# Nanobody variants against a DUF1905 domain-containing protein

The target is a DUF1905 domain-containing protein from Propionibacteriales.

Target sequence: MKFTAELLATGKNTAGFEVPEPVVEALGGGARPKVSVTVNGFTFRTSIARMGGRYLLGVSADRRAEAGVAAGDVLEIDVELDTAPRELDLLHTHRAR

Starting nanobody, numbered sequentially along the chain: EVQLVESGGGLVQPGGSLRLSCAASGFTFDTYYDAWFRQAPGKEREGVSGIDTEIGLTYYADSVKGRFTISSDNAKNTVYLQMNSLRPEDTAVYYCARGPPDEDGNLREGSFDYWGKGTLVTVSS

Structure prediction before any mutation:
């Protein structure tokens, strides 16, 4: 599912997309959907966070650098539910990278 | 104004234990990825442990796996690092960090937007 948005500066060192409520509803993943996001050809996995009735898709500094994007850019975002059944345990450990 | 404040650092003998706390305030979204980093004298800052607080998914550096446990108390907006079987090489300033949700469990500095000022842990005889 695709939408167009400005990458917003959300704080001193932070940026994200506000996700339109109709897009969140159409995803069908509840109030905090786990998503695979593609922007400017770069794909990453995150979840959509909430503040009141507003939805934020945060993009870390590393992800902005990888995608070649900056706050103020108007971008097309391709967002899809991450419904892969890979989360079988509530507690498990991954190696640091 | 957002803030992360670490506490619980101090001097401990080898084999001892400490619990670090990271209290978050001023944050307005309901989901984050939180981590502990450490920087030993003369070394680069390195990722220690991370937690996805929504589902309790945890990540550890190999050097601390089995000895350190990350946990969260979402009602208190606080993340903990229980450090057991401490060794002199664990001596470092420990930093709490917070970033956007990261389902890949990255422990690189650029994955985190907010940082505490750090708390010193010294492991010495």

All structures and binding changes here are computed predictions, not laboratory measurements.

## CDR2 and the neighboring loops

Trial 1 swaps the binder's Asp52 to Asn and Ile55 to Thr, both in CDR2, and is predicted to stabilize the complex. Position 52 has no lasting contact with the target in either form. The smaller, more polar Thr55 lies against target Lys34, as Ile did, and binder Leu57 gains a contact with target Arg86. Threonine may better suit a charged neighbor, though neither swap is tested alone. This variant becomes the template, the design on which further swaps are made.

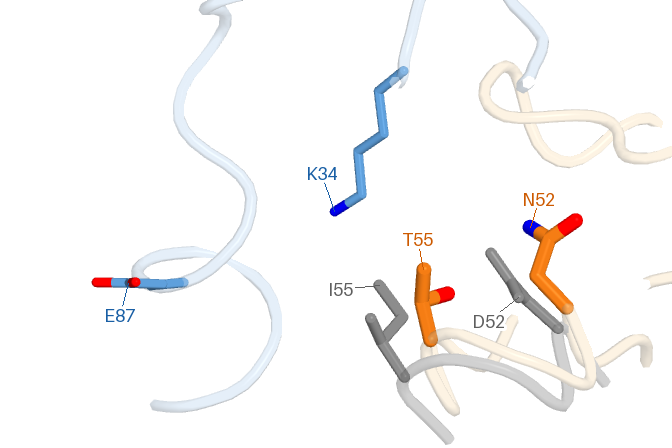
Ile55 to Thr and Asp52 to Asn with target Lys34 and Glu87; old side chains are gray, new ones orange and target residues blue. The close-ups each come from a single predicted structure, whose polar contacts are dashed; the text goes by what most predictions agree on, which may be fewer bonds.

Trial 2 combines Leu57 to Trp in CDR2 with Pro100 to Thr and Tyr114 to Arg in CDR3, and strong destabilization is predicted. The variant cannot be placed reliably on the target. In the template, Leu57 meets target Arg86, Pro100 rests against target Gly58 and Ser60, and Tyr114 against target Thr14. Added bulk, a looser backbone or a new positive charge could each be responsible. The template is unchanged.

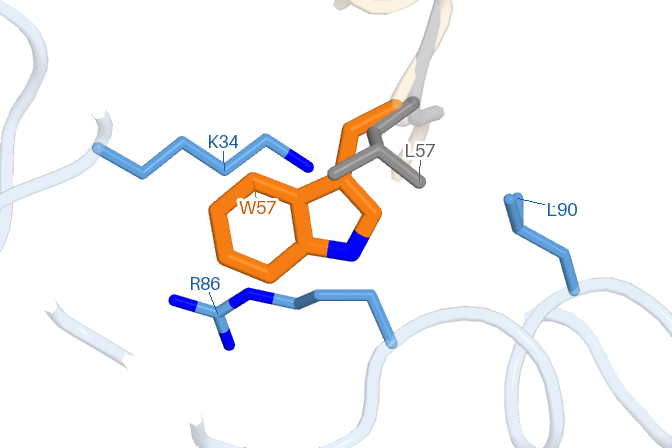
Leu57 to Trp, overlaid on the template's pose, with target Lys34, Arg86 and Leu90.

Trial 3 swaps Thr28 to Val in CDR1, Thr55 to Ser and Tyr114 to Phe, which together are predicted to stabilize the complex greatly. Val28 keeps the contact with target Met51, and Phe114 the one with target Thr14. Each sheds a hydroxyl, which may favor packing against the methionine side chain and the threonine methyl. Ser55 only grazes target Lys34. Binder Leu57 loses target Arg86, and binder Asp104 its salt bridge to target Arg45, so the gain is not explained by added contacts. All three swaps enter the template, with the credit shared.

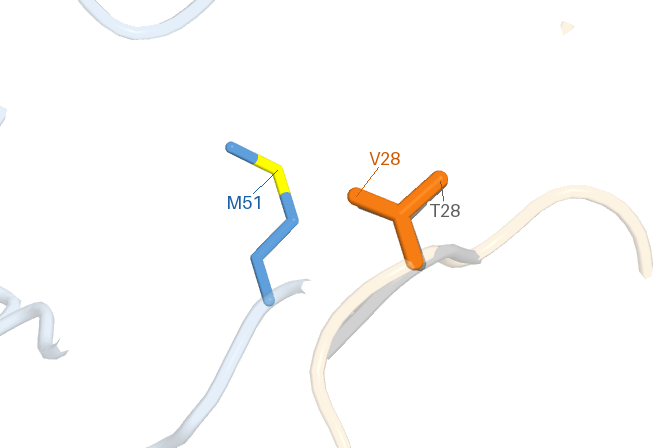
Thr28 to Val beside target Met51.

## CDR1 and the length of CDR3

In trial 4, Asp30 to Pro and Thr31 to Ile in CDR1 are predicted to destabilize the complex severely. Asp30 forms a salt bridge with target Arg32 and hydrogen bonds to the backbone of target Arg50. Pro30 touches target Arg32, Ala49 and Met51 but makes none of these polar links, plausibly because it has neither a charge nor a backbone NH. Ile31 keeps the threonine's contact with target Arg32 but loses Ala49. Neither swap is kept.

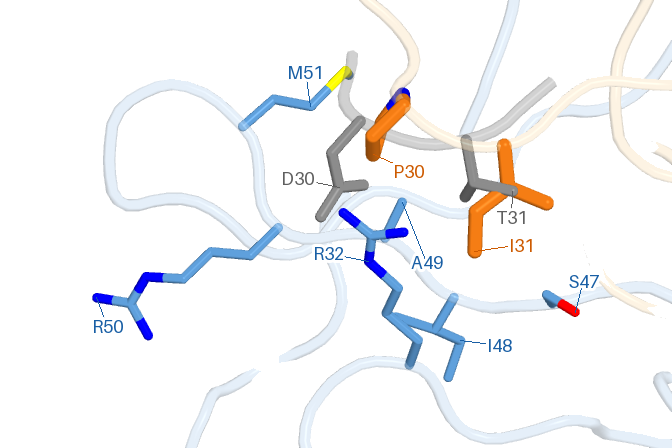
Asp30 to Pro and Thr31 to Ile with target Arg32, Ala49, Arg50 and Met51.

Trial 5 makes Thr58 to Arg in CDR2, with Pro100 to Thr and Glu103 to Met in CDR3. The predicted destabilization is large, and no dependable binding arrangement emerges. Binder Thr58 has no regular partner, whereas Glu103 lies against target Lys34, Arg45 and Thr46, hydrogen bonds to Ser47 and pairs its backbone with that of Arg45. Methionine offers no charge to this basic patch. Pro100 to Thr, shared with trial 2, is also a suspect. The template stands.

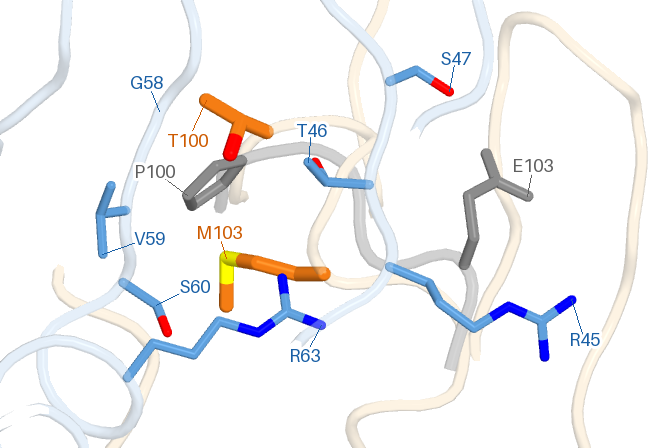
Glu103 to Met and Pro100 to Thr, overlaid on the template's pose, with target Arg45, Thr46, Ser47, Gly58 and Ser60.

Gly105 to Glu and Asp113 to Asn, the CDR3 swaps of trial 6, are predicted to leave the complex far less stable. The variant's position is uncertain. In the template, Gly105 makes no consistent contact and Asp113 touches target Thr14, so the contacts say little about why. The loop may need glycine's backbone freedom or the aspartate's charge. Both swaps are dropped.

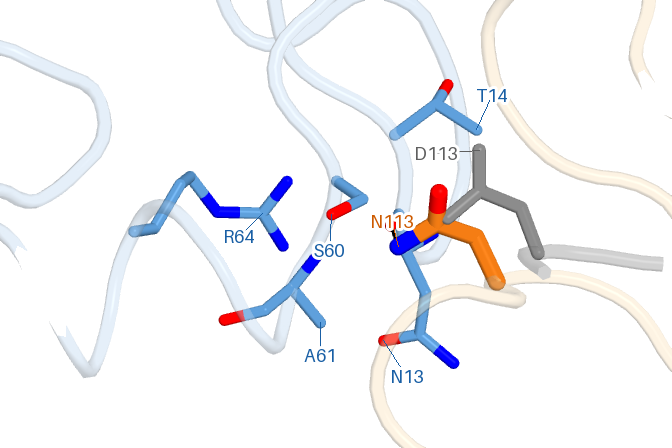
Asp113 to Asn near target Asn13, Thr14, Ser60, Ala61 and Arg64.

Trial 7 joins Glu54 to Asn in CDR2 with Pro101 to Tyr and Asp113 to Lys in CDR3, and is predicted to destabilize the complex sharply. No trustworthy pose is found. Asn cannot reproduce the salt bridge from Glu54 to target Arg32, and Lys113 reverses the charge beside target Thr14. Pro101 sits against target Ser47, with its backbone hydrogen bonded to target Thr46 and Arg63, and a tyrosine could disturb that fit. The template is retained.

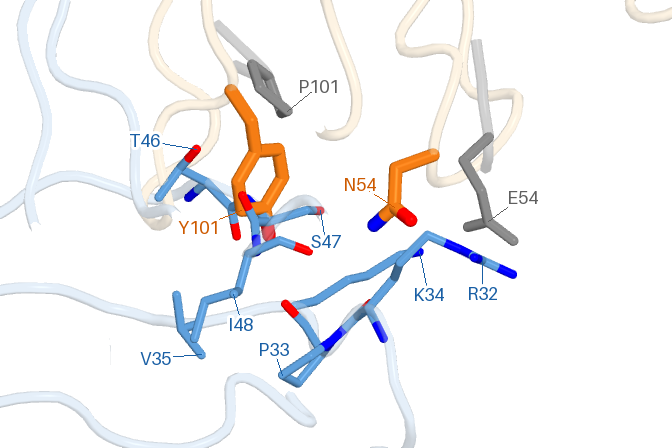
Pro101 to Tyr and Glu54 to Asn, overlaid on the template's pose, with target Arg32, Lys34, Thr46 and Ser47.

Trial 8 swaps Thr31 to Asp and returns Phe114 to Tyr, with a large predicted loss of stability. Asp31 still touches target Ala49 but loses Arg32, so an acid placed near that arginine does not necessarily pair with it. Tyr114 meets target Thr14 as Phe does. Binder Asp104 regains its salt bridge to target Arg45, while Glu103 loses its hydrogen bond to target Ser47. The result agrees with trial 3 in suggesting Phe at 114, although Asp31 could account for it. The variant is set aside.

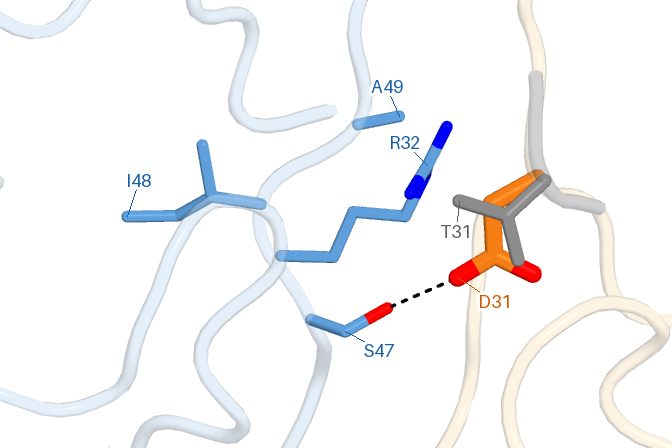
Thr31 to Asp with target Arg32, Ser47, Ile48 and Ala49.

## CDR3 along the target's strand

Trial 9 introduces Val28 to Trp in CDR1, with Pro101 to Trp and Asn106 to Tyr in CDR3. Marked destabilization is predicted, and the binder's placement is unresolved. In the template, Val28 contacts target Met51, Pro101 lies at target Thr46 and Ser47, and Asn106 only brushes target Arg63. Large rings may crowd these sites, but the cause cannot be assigned to one. None is carried forward.

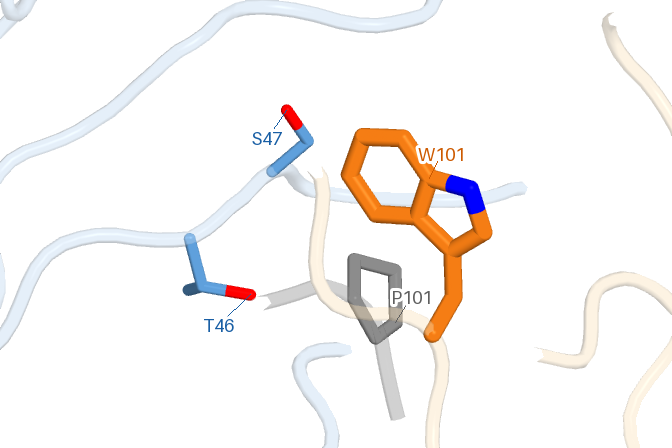
Pro101 to Trp beside target Thr46 and Ser47.

For trial 10, Asp30 to Trp in CDR1 and Asp102 to Tyr in CDR3, the prediction is a heavily destabilized complex. No convincing docked structure results. The aspartates form salt bridges with target Arg32 and Arg63, respectively. Aromatic rings can stack against arginine, but here they seem poor substitutes for a compact negative charge. The template keeps both aspartates.

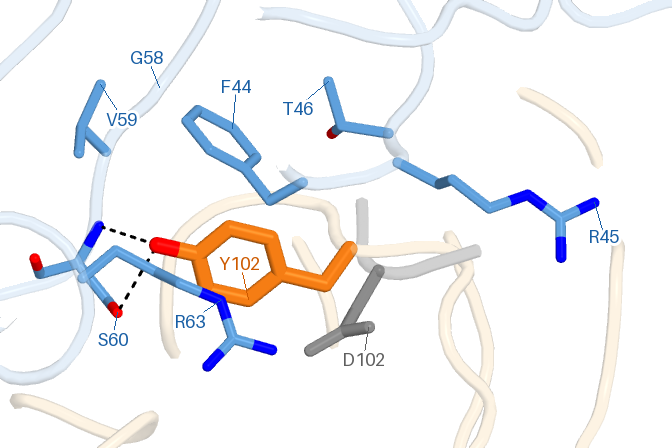
Asp102 to Tyr with target Arg45, Thr46, Ser60 and Arg63.

Trial 11 swaps Pro101 to Ser and Glu103 to Gly, and is also predicted to destabilize the complex greatly. The binding geometry is left in doubt. Both new residues could in principle keep the backbone hydrogen bonds to the target, but they make the loop more flexible, and glycine has no side chain to offer target Lys34 or Ser47. Since small and large replacements of Pro101 both accompany losses, its rigidity may matter as well as its size. The template stays.

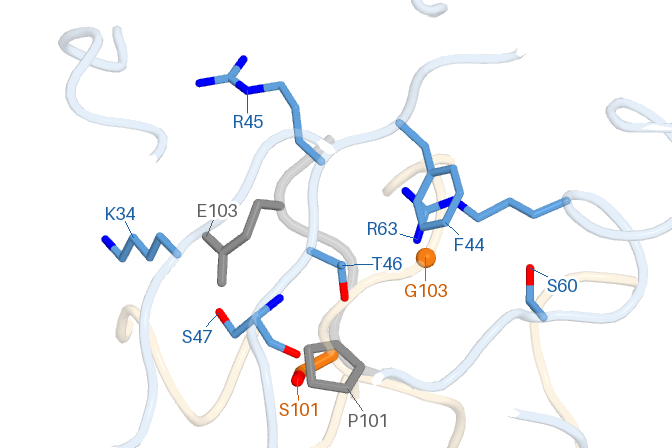
Glu103 to Gly and Pro101 to Ser, overlaid on the template's pose, with target Lys34, Arg45, Thr46, Ser47 and Arg63.

Trial 12, Glu103 to Asn with Asp104 to Glu, brings severe predicted destabilization. The binder shifts, and neither new residue holds a lasting contact. Gone are the Glu103 network around target Arg45 and Ser47, and the links from Asp104 to the backbone of target Arg45 and the charge of Arg63. Position 104 remains acidic, so its extra length, the shorter neutral residue at 103, or both may spoil the fit. The swaps are discarded.

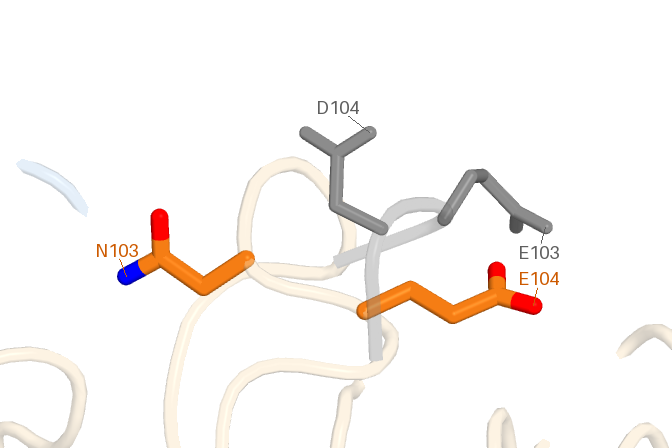
Glu103 to Asn and Asp104 to Glu, with the template overlaid on the variant's pose and no target residue near enough to draw.

Pro100 to Ser, Gly105 to Thr and Gly110 to Arg make up trial 13 and are predicted to destabilize the complex substantially. The variant has no well-defined pose. In the template, Pro100 contacts target Gly58 and Ser60, and Gly110 makes backbone hydrogen bonds with target Ala61 and Asp62 at the start of a helix. An arginine may hinder that close approach, and all three swaps could alter the shape of CDR3. The template is unchanged.

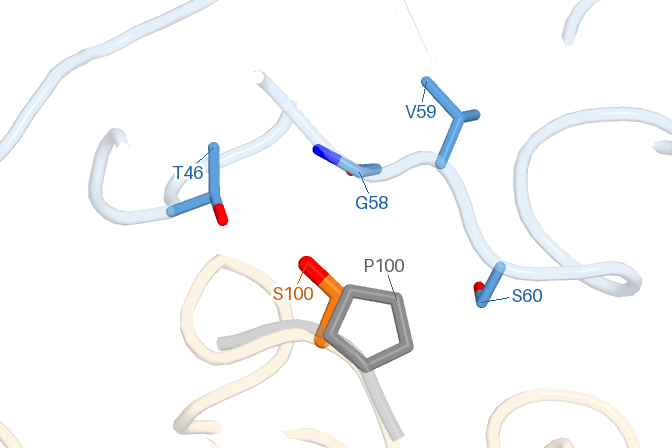
Pro100 to Ser, overlaid on the template's pose, with target Thr46, Gly58, Val59 and Ser60.

## The binder's acidic sites and their surroundings

Trial 14 swaps Phe29 to Gly and Asp30 to Glu in CDR1, and a far less stable complex is predicted. Phe29 covers the hydrophobic target residues Met51 and Leu56, while glycine scarcely reaches Met51. Glu30 preserves the salt bridge to target Arg32 but loses the hydrogen bonds to Arg50. The pose moves, and binder Thr31 leaves target Ala49. New contacts from binder Glu103 to target Arg86 and from Asp104 to target Arg45 apparently do not compensate. Neither swap is adopted.

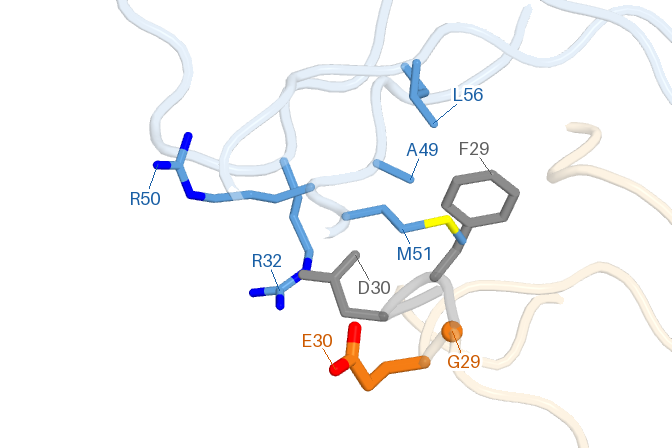
Asp30 to Glu and Phe29 to Gly with target Arg32, Arg50, Met51 and Leu56.

In trial 15, Asp30 to His and Asp113 to Ile are predicted to destabilize the complex strongly. The prediction does not settle on a reliable pose. Histidine lacks the negative charge that pairs with target Arg32, and isoleucine puts a branched hydrocarbon where an acid meets target Thr14. The fuller set of bonds at Asp30 makes it the likelier cause, though this is untested. The template stands.

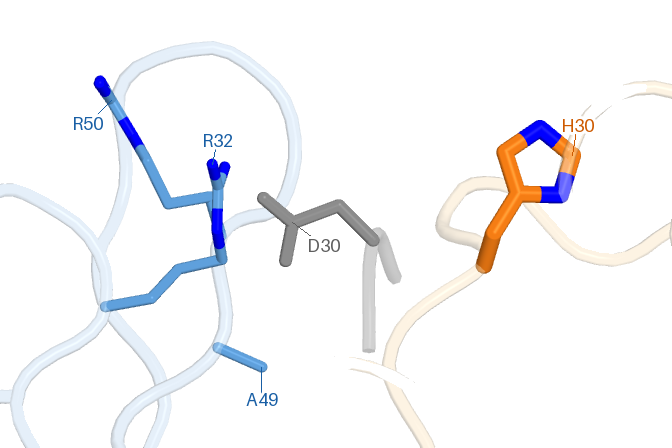
Asp30 to His, overlaid on the template's pose, with target Arg32, Ala49 and Arg50.

Trial 16 pairs Tyr59 to Arg in CDR2 with Asp104 to Phe in CDR3, and the predicted destabilization is again large. Where this variant would sit is unclear. Tyr59 has no persistent target contact to lose. A phenylalanine side chain, however, can neither accept a conventional hydrogen bond from the backbone of target Arg45 nor form a salt bridge with target Arg63, which may explain the result. Both swaps are left out.

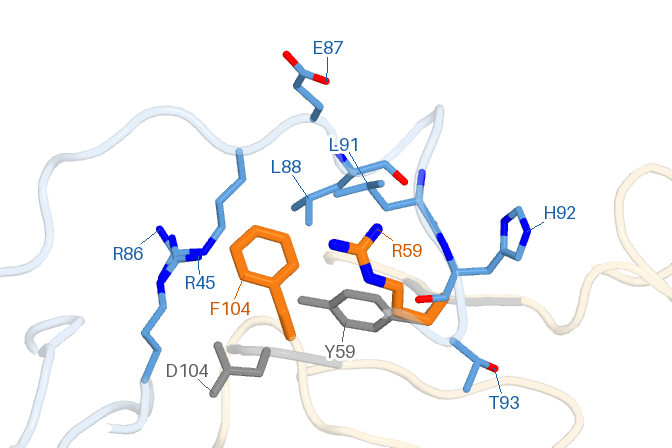
Asp104 to Phe and Tyr59 to Arg, overlaid on the template's pose, with target Arg45, Arg86, Leu91 and His92.

Trial 17 swaps Asp30 to Glu and Glu103 to Arg, and is predicted to destabilize the complex severely. No credible placement is obtained. Arg103 would bring a positive charge toward target Lys34 and Arg45, where repulsion is plausible. The longer Glu30 may also miss the backbone of target Arg50, as it does in trial 14. The template is kept.

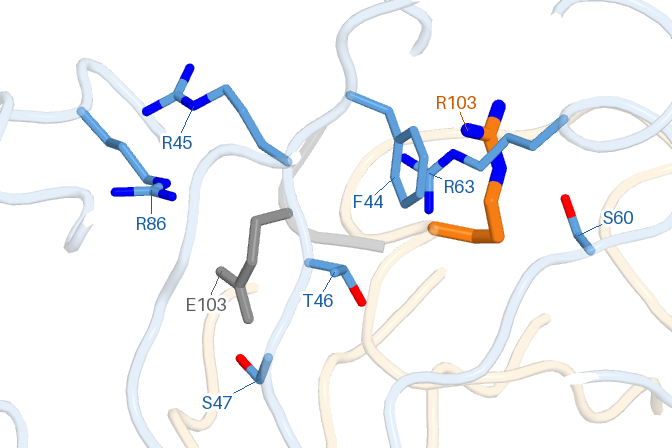
Glu103 to Arg, overlaid on the template's pose, with target Arg45, Thr46, Ser47 and Arg63.

## What the target wants from a binder

The best design is that of trial 3, which differs from the start by Thr28 to Val, Asp52 to Asn, Ile55 to Ser and Tyr114 to Phe. Its complex is predicted to be far more stable than the starting one, with moderate confidence in the modelled interface.

Final sequence: EVQLVESGGGLVQPGGSLRLSCAASGFVFDTYYDAWFRQAPGKEREGVSGINTESGLTYYADSVKGRFTISSDNAKNTVYLQMNSLRPEDTAVYYCARGPPDEDGNLREGSFDFWGKGTLVTVSS

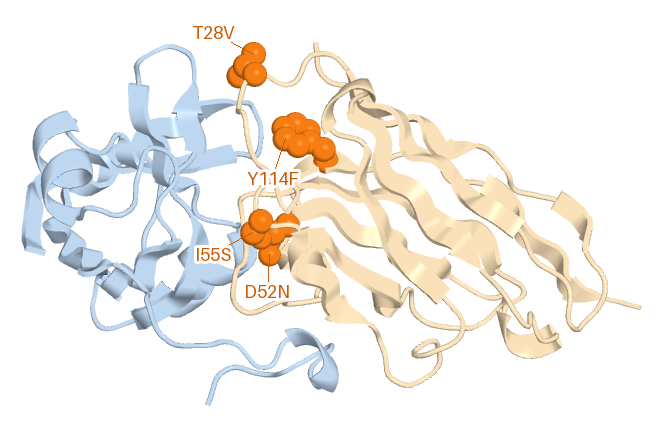
The final complex, with the target pale blue, the binder pale orange and side chains that differ from the start as orange spheres.

The predictions favor acidic binder residues facing the target's basic ones: Asp30 and Glu54 at Arg32, Glu103 beside Lys34 and Arg45, and Asp102 and Asp104 at Arg63. Length may count along with charge at binder positions 30 and 104. Binder Arg108 supplies the opposite charge to target Asp62 and Glu66.

They also favor nonpolar Val28 and Phe29 over the target's Met51 and Leu56 patch, Thr31 against target Arg32 and Ala49, and Asp113 and Phe114 at target Thr14. Binder Pro100, Pro101, Gly105 and Gly110 probably shape CDR3 for its backbone bonds to the target's strand and helix.

Because every trial combines swaps, these preferences remain inferences. The predictions argue against removing or reversing the interface acids, replacing the CDR3 prolines and glycines, stripping away the ring of Phe29, or putting bulky aromatics at compact contact sites.